The target is a YiiD C-terminal domain-containing protein.

Target sequence: MENMPTQVPMVGTLNIEYLELNADHALLRMPDQPEYHNHIGGIHAGAMFTLAETASGAIVLAEFGDKFDRVVPLAVQATIRYLKVAMGPLTAEATMNATVDEVLADLESGTRPEFTVDVAIRDESGTQTGAMTIIWTLKRLKK

Starting minibinder sequence: QTLEDKLKKILKYMKKAKKAFKENLADDDDDDDADDGIALFRFLSQQMSILENTPGAKPYFAELQ

Here is the predicted structure of the unmutated complex.
């Protein structure tokens, strides 16, 4: 059983928005919502995980989305560290550890590339409350 | 390049992928193809909900429908 909530209905209720989409970089924001508080008033760990994973997916879409007619992006592994109690609205800043050209070269060579995205979760004060490292792959669609 | 330009770009990617997803479902007789299609749909639906909630994207969201 996955430790992460299912994404389709949950993501729609988190009210996440894009703030920045740049080369190899994405910034997303999730508002403070009582529905996603834990027992001490902080943001629930599952919501933090979903925010971070979604931010990493934003990079994947922005950099590789023109290929999704013939490849599917898949999350292979994600590790998250909860560094501090997260209060109030959160941002997630995602950065790609590999260059896009390296990933595309691997894909075009017929291999199934894997690449790492790092995500920092911060509160409004700029304090980092969480850190995710996630591995994505691009799998060719069978036709 | 503005945020709006980037949002237009990912909308274009989603439209192309959505068309491919519909065509893949129509002809699929392999369980692996069905799983890949579901994974792609889940990924796109997730990013679509973010796009729908982003103020600068609302004028362009209807074009994806």
């Amino acid at each position: 059983m996955e430790n992460m909530p299912t994404q389709v209905p949950m993501v729609g209720t988190l009210n996440i928005e894009y703030l920045e989409l740049n080369a190899d970089h994405a910034l997303l924001r999730m508002p403070d919502q009582p529905e996603y508080h834990n027992h001490i008033g902080g943001i629930h760990a599952g919501a933090m995980f979903t925010l971070a994973e979604t931010a990493s997916g934003a990079i994947v879409l922005a950099e590789f989305g023109d290929k999704f007619d013939r490849v599917v992006p898949l999350a292979v592994q994600a590790t998250i560290r909860y560094l501090k109690v997260a209060m109030g609205p959160l941002t997630a800043e995602a950065t790609m550890n590999a260059t896009v050209d390296e990933v595309l070269a691997d894909l075009e060579s017929g291999t199934r590339p894997e690449f790492t995205v790092d995500v920092a979760i911060r509160d409004e004060s700029g304090t980092q409350t969480g850190a995710m490292t996630i591995i994505w792959t691009l799998k060719r669609l069978k036709k | 390049q503005t945020l709006e330009d980037k949002l237009k770009k990912i909308l274009k990617y989603m439209k192309k992928a959505k068309k491919a997803f519909k065509e893949n479902l129509a002809d699929d007789d392999d369980d692996d193809d069905a799983d890949d299609g579901i994974a792609l749909f889940r990924f796109l639906s997730q990013q679509m909900s973010i796009l729908e909630n982003t103020p600068g994207a609302k004028p362009y969201f209807a074009e994806l429908q």

All structures and outcomes are computational predictions, with no laboratory measurement behind them.

## Variant 1

The binder replacements are Y to I at position 13, K to P at position 16 and L to V at position 51. The original residues touch target G65/D66, D66/D69 and Y18, respectively. The change is predicted to hurt binding severely. Binder V51 keeps its contact, but I13 reaches only target G65, and the salt bridge from position 16 to target D69 disappears. Proline probably also disturbs the first helix.

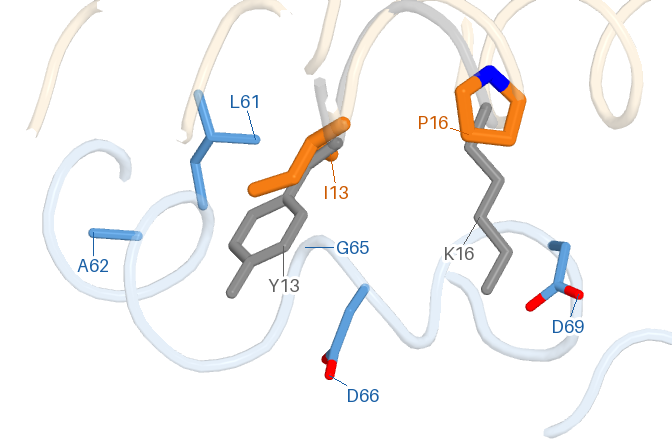
Y to I at position 13 and K to P at position 16 (old side chains gray, new orange), with target G65, D66 and D69 (blue). Throughout, dashed lines are the polar contacts of just the one model drawn; the text counts only contacts that most of the models share.

## Variant 2

Consider L to H at position 7, K to N at position 16 and A to L at position 20. Binder L7 touches target Y18, while the other two meet target D69. Relative to the parent sequence, predicted affinity is greatly lowered. Binder L20 reaches target L141, but H7 and N16 find no stable partners, suggesting a cost from lost hydrophobic packing and charge pairing.

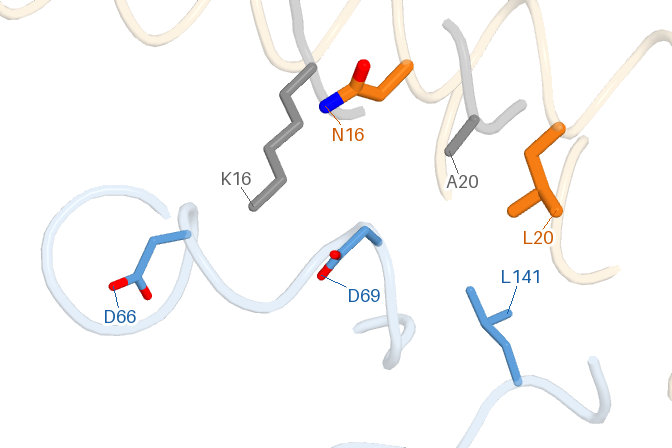
K to N at position 16 and A to L at position 20, with target D66, D69 and L141.

## Variant 3

This variant combines F to W at position 21, K to R at position 22 and S to N at position 45, all sites without stable target contacts. Predicted binding goes up, and all three replacements are carried forward. Binder W21 meets target L141 and hydrogen-bonds to the target F68 backbone, while N45 grazes target P5. Tryptophan offers a donor that phenylalanine lacks, although its contribution is not isolated.

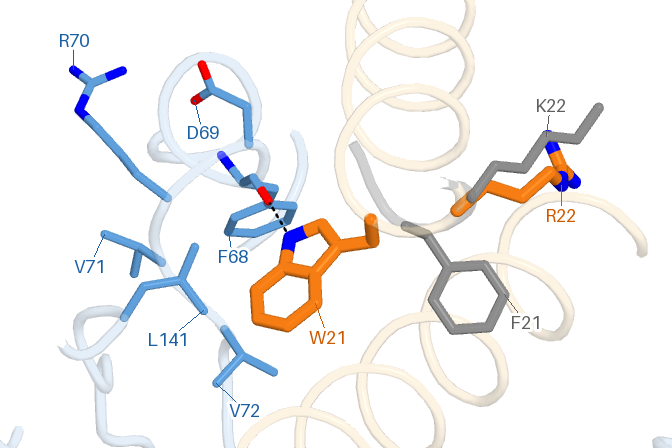
F to W at position 21 and K to R at position 22, with target F68, V72 and L141.

## Variant 4

The replacements are I to M at position 10, T to N at position 54 and L to K at position 64. Binder I10 sits among target Y18, L21, L61 and A62, binder T54 hydrogen-bonds to target Y18, and binder L64 has no stable partner. The variant is predicted to be a much weaker binder than the parent sequence. Positions 10 and 54 gain contacts, but binder Q47 loses a hydrogen bond to target Y18 and contact with target A58. The longer methionine may crowd this patch.

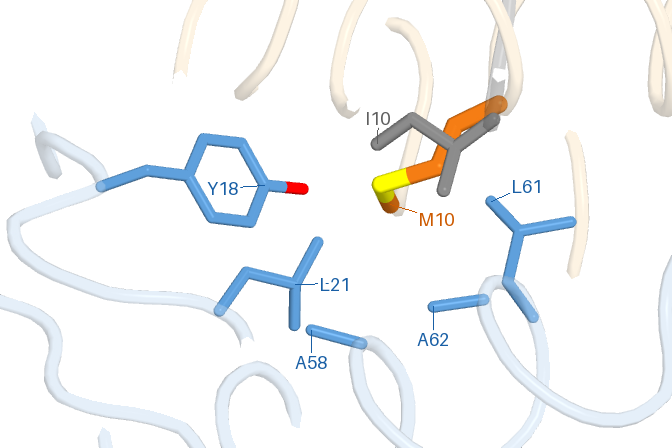
I to M at position 10, with target Y18, L21, A58 and L61.

## Variant 5

L to Q at position 3, A to K at position 20 and L to I at position 40 alter residues touching target L19/E20, D69 and F68/V72, respectively. With these replacements, modelled binding comes out weaker than for the parent sequence. Binder Q3 trades packing against target L19 for hydrogen bonds to target L21 and N22, possibly a poor exchange. Binder K20 keeps its partner, and I40 swaps target V72 for P73.

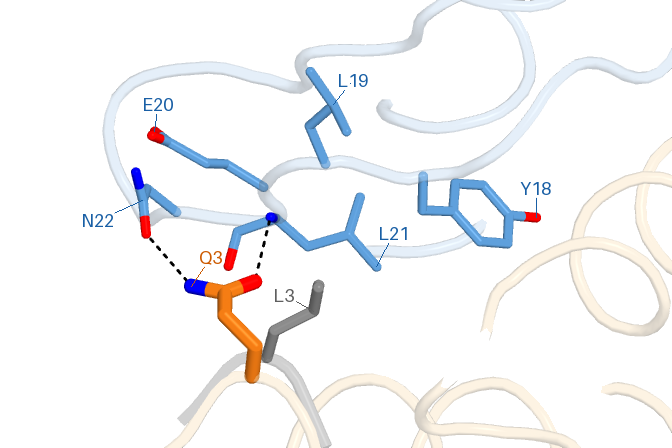
L to Q at position 3, with target L19, E20, L21 and N22.

## Variant 6

The second helix receives A to L at position 39, L to A at position 44 and M to V at position 48. Binder A39 grazes target V72/L74, L44 grazes target F68, and M48 has no stable partner. With these replacements, binding would be expected to be severely compromised. No reliable bound arrangement emerges, so contacts cannot explain the result.

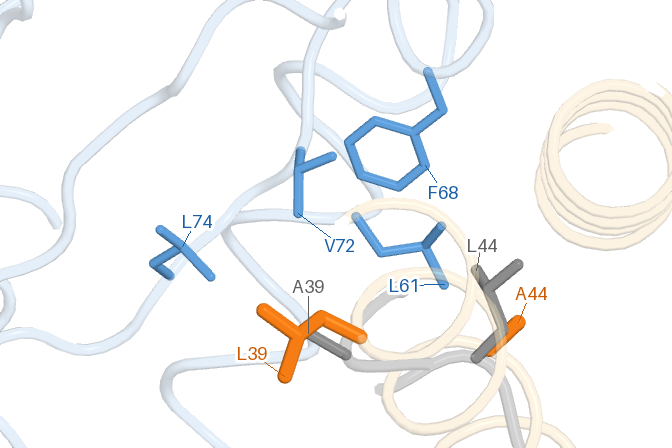
A to L at position 39 and L to A at position 44, with target F68, V72 and L74.

## Variant 7

The replacements are N to I at position 45, N to W at position 53 and P to N at position 55. Binder N53 hydrogen-bonds to the target backbone at N15 and I16, while the others brush target P5 and E17. The change is predicted to hurt binding greatly. The binder cannot be placed reliably, so loss of those hydrogen bonds is only a possible cause.

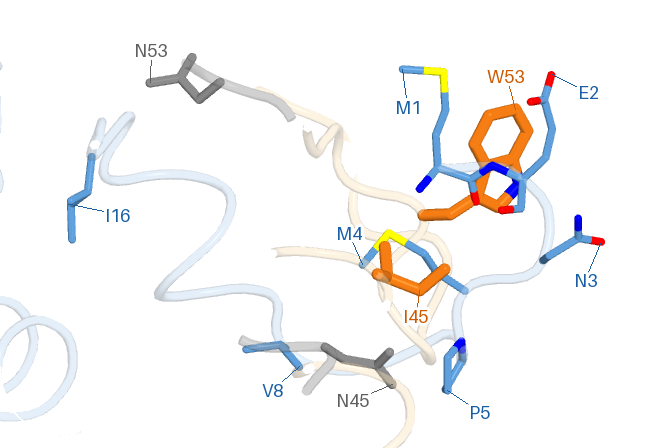
N to W at position 53 and N to I at position 45, overlaid on the parent pose, with target M4, P5 and I16.

## Variant 8

Consider D to S at position 29, D to Q at position 36 and E to Q at position 52. Only binder D36 has firm contacts, touching target V72 and forming a salt bridge with target K139. Predicted affinity is neither appreciably raised nor lowered, and the parent sequence stays. Binder Q36 keeps the packing without the charge, suggesting that this salt bridge is dispensable.

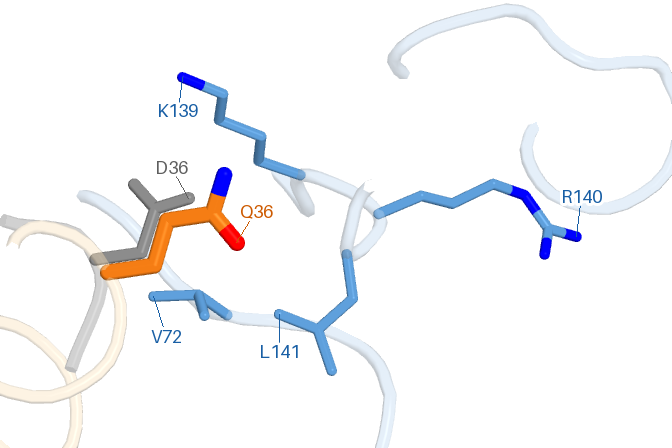
D to Q at position 36, with target V72 and K139.

## Variant 9

K to L at position 6, A to V at position 20 and D to E at position 36 alter residues touching target L21, D69 and V72/K139, respectively. Computed binding goes down. Binder L6 adds target Y18 and L61, while V20 and E36 reach target L141. However, the binder shifts, and its L3 and L7 lose their packing, which may outweigh these gains.

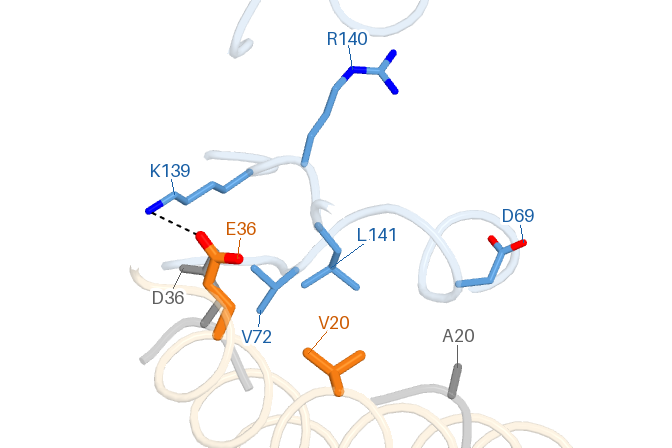
D to E at position 36 and A to V at position 20, with target D69, K139 and L141.

## Variant 10

The replacements are Q to H at position 46, I to V at position 50 and E to M at position 52. Binder Q46 touches target V11/T54, I50 touches target I16 through Y18 and T54, and E52 has no stable partner. The variant is essentially no different from the parent sequence in predicted binding and is not adopted. Binder V50 loses target T54, but H46 keeps a hydrogen bond to that residue and adds packing, perhaps compensating.

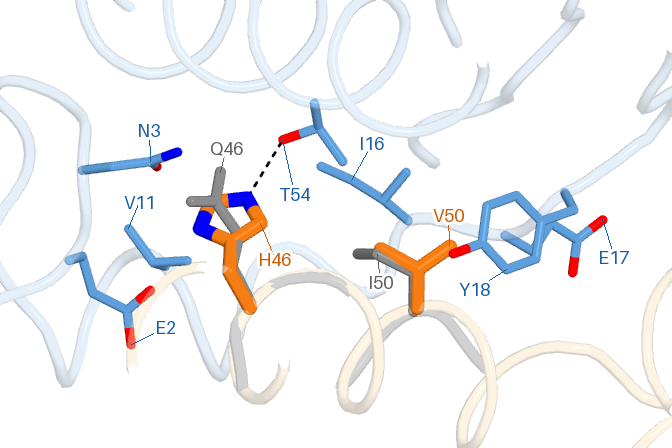
I to V at position 50 and Q to H at position 46, with target V11, I16, Y18 and T54.

## Variant 11

This variant combines L to I at position 7, N to L at position 24 and Q to W at position 47. Binder L7 touches target Y18, N24 grazes target L141/K143, and Q47 hydrogen-bonds to target Y18 and T54. With these replacements, predicted binding comes out far weaker. Binder L24 rests against target L141, but I7 disengages and W47 packs without hydrogen bonds. Both losses plausibly loosen the hold around target Y18.

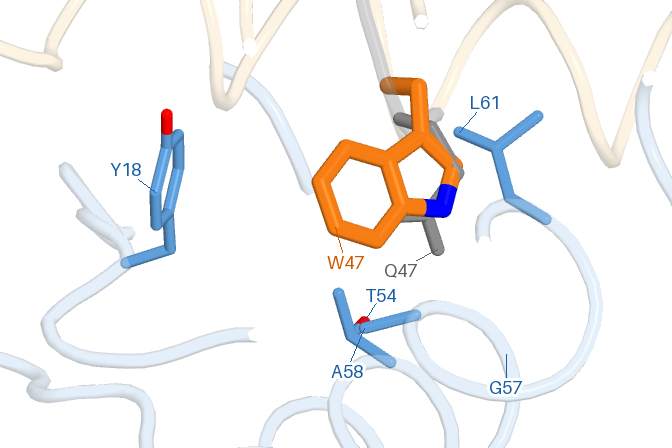
Q to W at position 47, with target Y18, T54, A58 and L61.

## Variant 12

The replacements are L to I at position 7, D to E at position 33 and L to D at position 44. Binder L7 touches target Y18, while the others graze target K143 and F68. If these were made, binding would be expected to be badly compromised. No dependable complex emerges to explain why, though aspartate may be poorly suited to the hydrophobic surroundings of target F68.

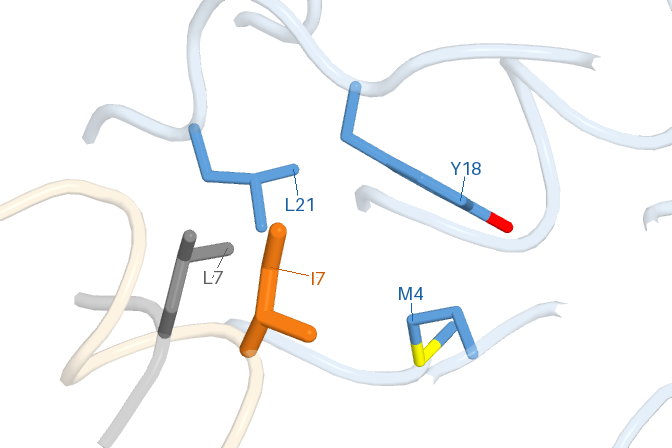
L to I at position 7, with target Y18 and L21.

## Variant 13

This variant combines K to A at position 6, N to R at position 24 and A to R at position 34. Binder K6 hydrogen-bonds to the target L21 backbone, N24 grazes target L141/K143, and A34 has no stable partner. The change is predicted to help binding, and all three replacements enter the parent sequence. Binder A6 retains only packing, and R34 stays unengaged. The long R24 side chain meets target L141 and hydrogen-bonds to the target D69 backbone, a plausible but unisolated source of the gain.

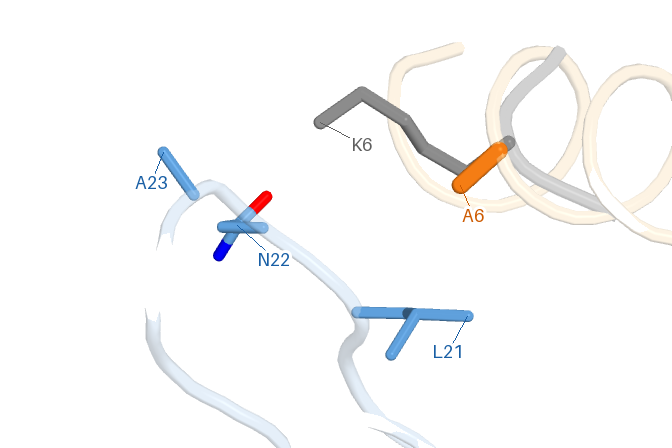
K to A at position 6, with target L21 and N22.

## Variant 14

Consider I to S at position 10, Q to H at position 46 and Q to F at position 47. Binder I10 occupies the target Y18/L21/L61/A62 patch, while the glutamines hydrogen-bond to target E53/T54 and Y18/T54, respectively. Predicted affinity is lowered. Binder S10 retains only target L61, H46 loses the bond to target E53, and F47 packs without hydrogen bonding. Reduced hydrophobic burial and lost polar contacts may both contribute.

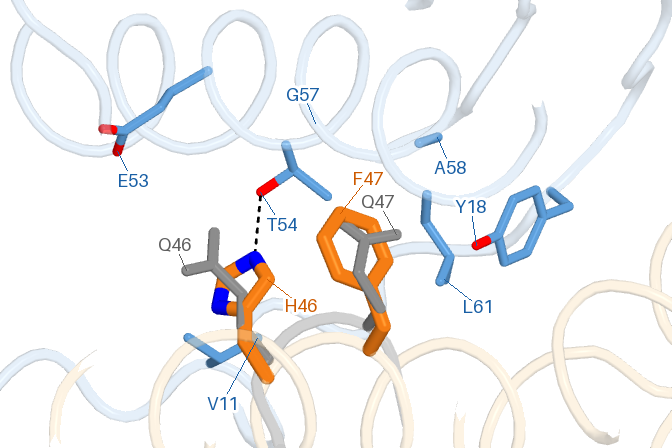
Q to F at position 47 and Q to H at position 46, with target Y18, E53, T54 and L61.

## Variant 15

The replacements are M to V at position 14, Q to F at position 47 and M to H at position 48. Binder M14 touches target L61, Q47 bridges target Y18 and T54, and M48 has no stable partner. Modelled binding goes down. Binder V14 keeps its contact, but positions 46 and 47 both lose their hydrogen bonds, suggesting that aromatic packing cannot replace this polar network.

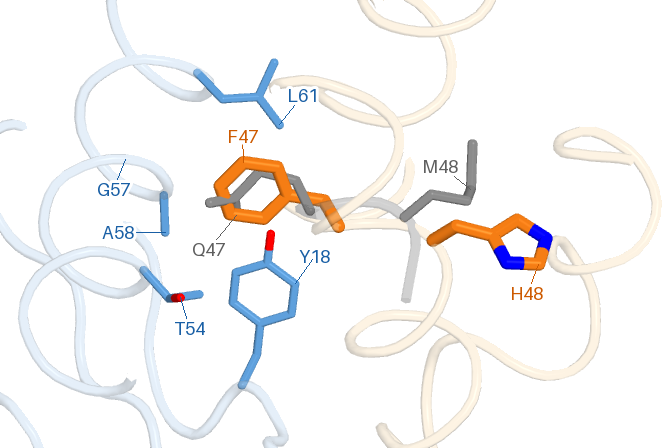
Q to F at position 47 and M to H at position 48, with target Y18, T54 and L61.

## Variant 16

This variant combines I to S at position 10, E to K at position 23 and M to H at position 48. Only binder I10 has stable contacts, in the hydrophobic patch beside target Y18. The variant is predicted to be a weaker binder than the parent sequence. Binder S10 touches only target L61, and Q47 rearranges its hydrogen bonds. Serine is probably too small and polar here.

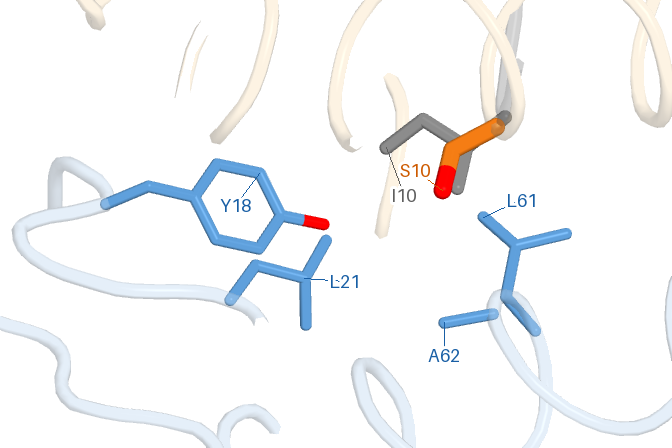
I to S at position 10, with target Y18, L21, L61 and A62.

## Variant 17

L to I at position 3, L to R at position 7 and F to M at position 41 alter residues touching target Y18/L19/E20, Y18 and M4, respectively. With these replacements, computed binding comes out much weaker. Binder I3 and M41 keep their partners, but R7 disengages, and binder I10 and M14 lose packing. A charge at position 7 may unsettle this hydrophobic helix face.

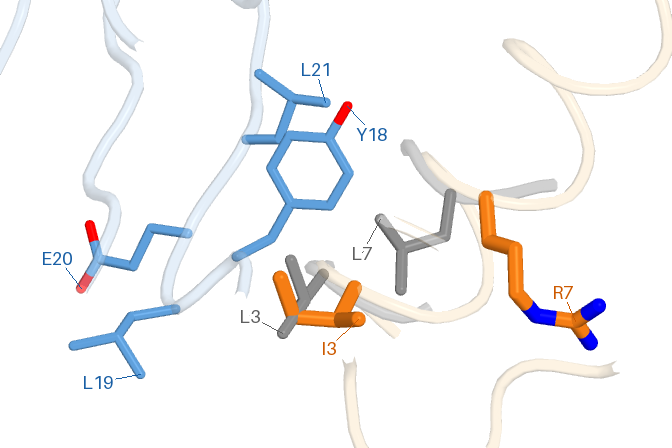
L to I at position 3 and L to R at position 7, with target Y18, L19 and E20.

## Variant 18

The replacements are I to T at position 38, L to V at position 40 and I to T at position 50. The old residues touch target P5, F68/P73 and I16/E17/Y18/T54, respectively. If these were made, binding would be expected to remain largely untouched, and the parent sequence stays. Binder T38 disengages, V40 moves to target V72, and T50 loses only target T54. These sites appear to tolerate smaller side chains.

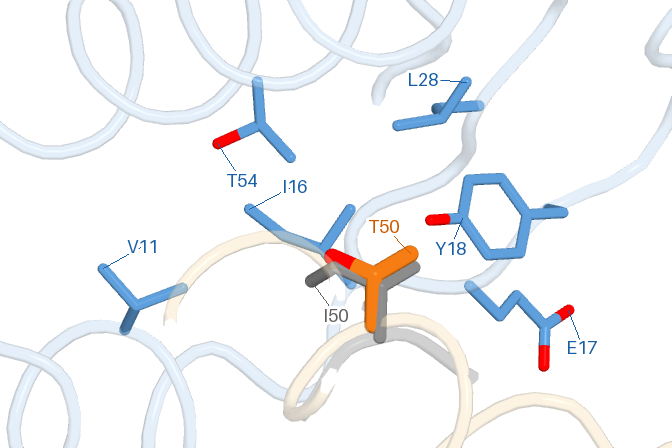
I to T at position 50, with target I16, E17, Y18 and T54.

## Variant 19

This variant combines M to V at position 14, W to M at position 21 and A to L at position 26. Binder M14 touches target L61, W21 meets target F68/V72/L141, and A26 has no stable partner. The change is predicted to be roughly neutral for binding and is not adopted. Binder V14 keeps its contact, while M21 retains only target L141. New bonds from binder R24 and D32 to target K142 may offset the lost tryptophan hydrogen bond.

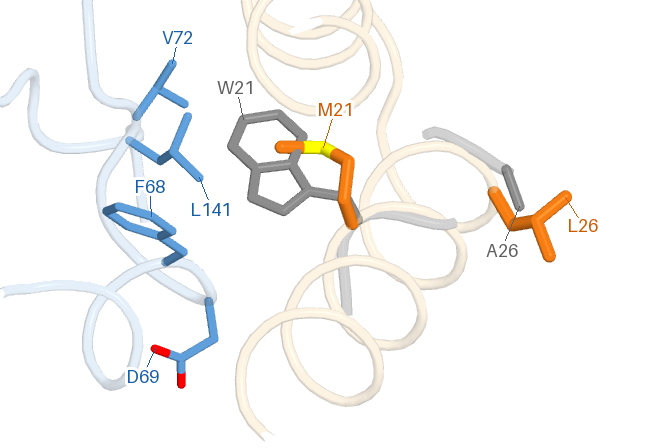
W to M at position 21 and A to L at position 26, with target F68, V72 and L141.

## Resulting design and target preferences

The best predicted design carries the replacements of variants 3 and 13: QTLEDALKKILKYMKKAKKAWRERLADDDDDDDRDDGIALFRFLNQQMSILENTPGAKPYFAELQ

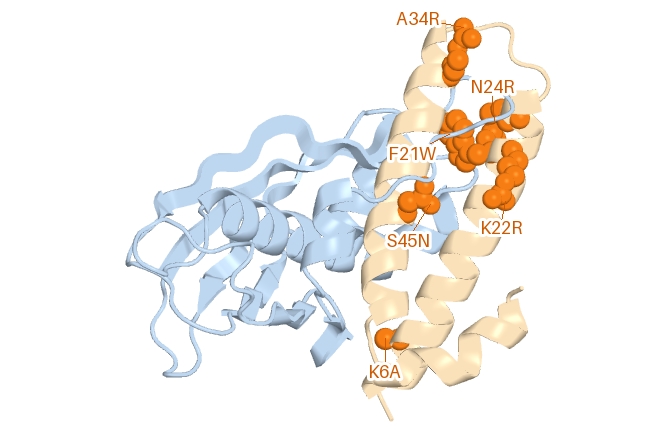
The final complex, with the target pale blue, the binder pale orange and side chains that differ from the start as orange spheres.

The predictions favor a hydrophobic helix face against target Y18, L21 and L61, with leucine at binder position 7 and isoleucine at position 10. Alongside it, they favor glutamine at position 47, hydrogen-bonded to target Y18 and T54. Binder F43 packs broadly around target V60, F68 and W136 but is never varied, and binder N53 and T54 bond to the target backbone. Both improvements add long side chains, at positions 21 and 24, that reach target L141 and the backbone of target F68 or D69, although tryptophan at position 21 appears replaceable. Binder positions 14, 36, 38, 40, 46 and 50 also tolerate some variation.

The predictions disfavor replacing binder L7, serine or methionine at position 10, proline or asparagine at position 16, larger residues at position 20 and aromatics at position 47. They also argue for keeping binder L44 and N53. Because every variant combines three replacements, each of these preferences remains an inference.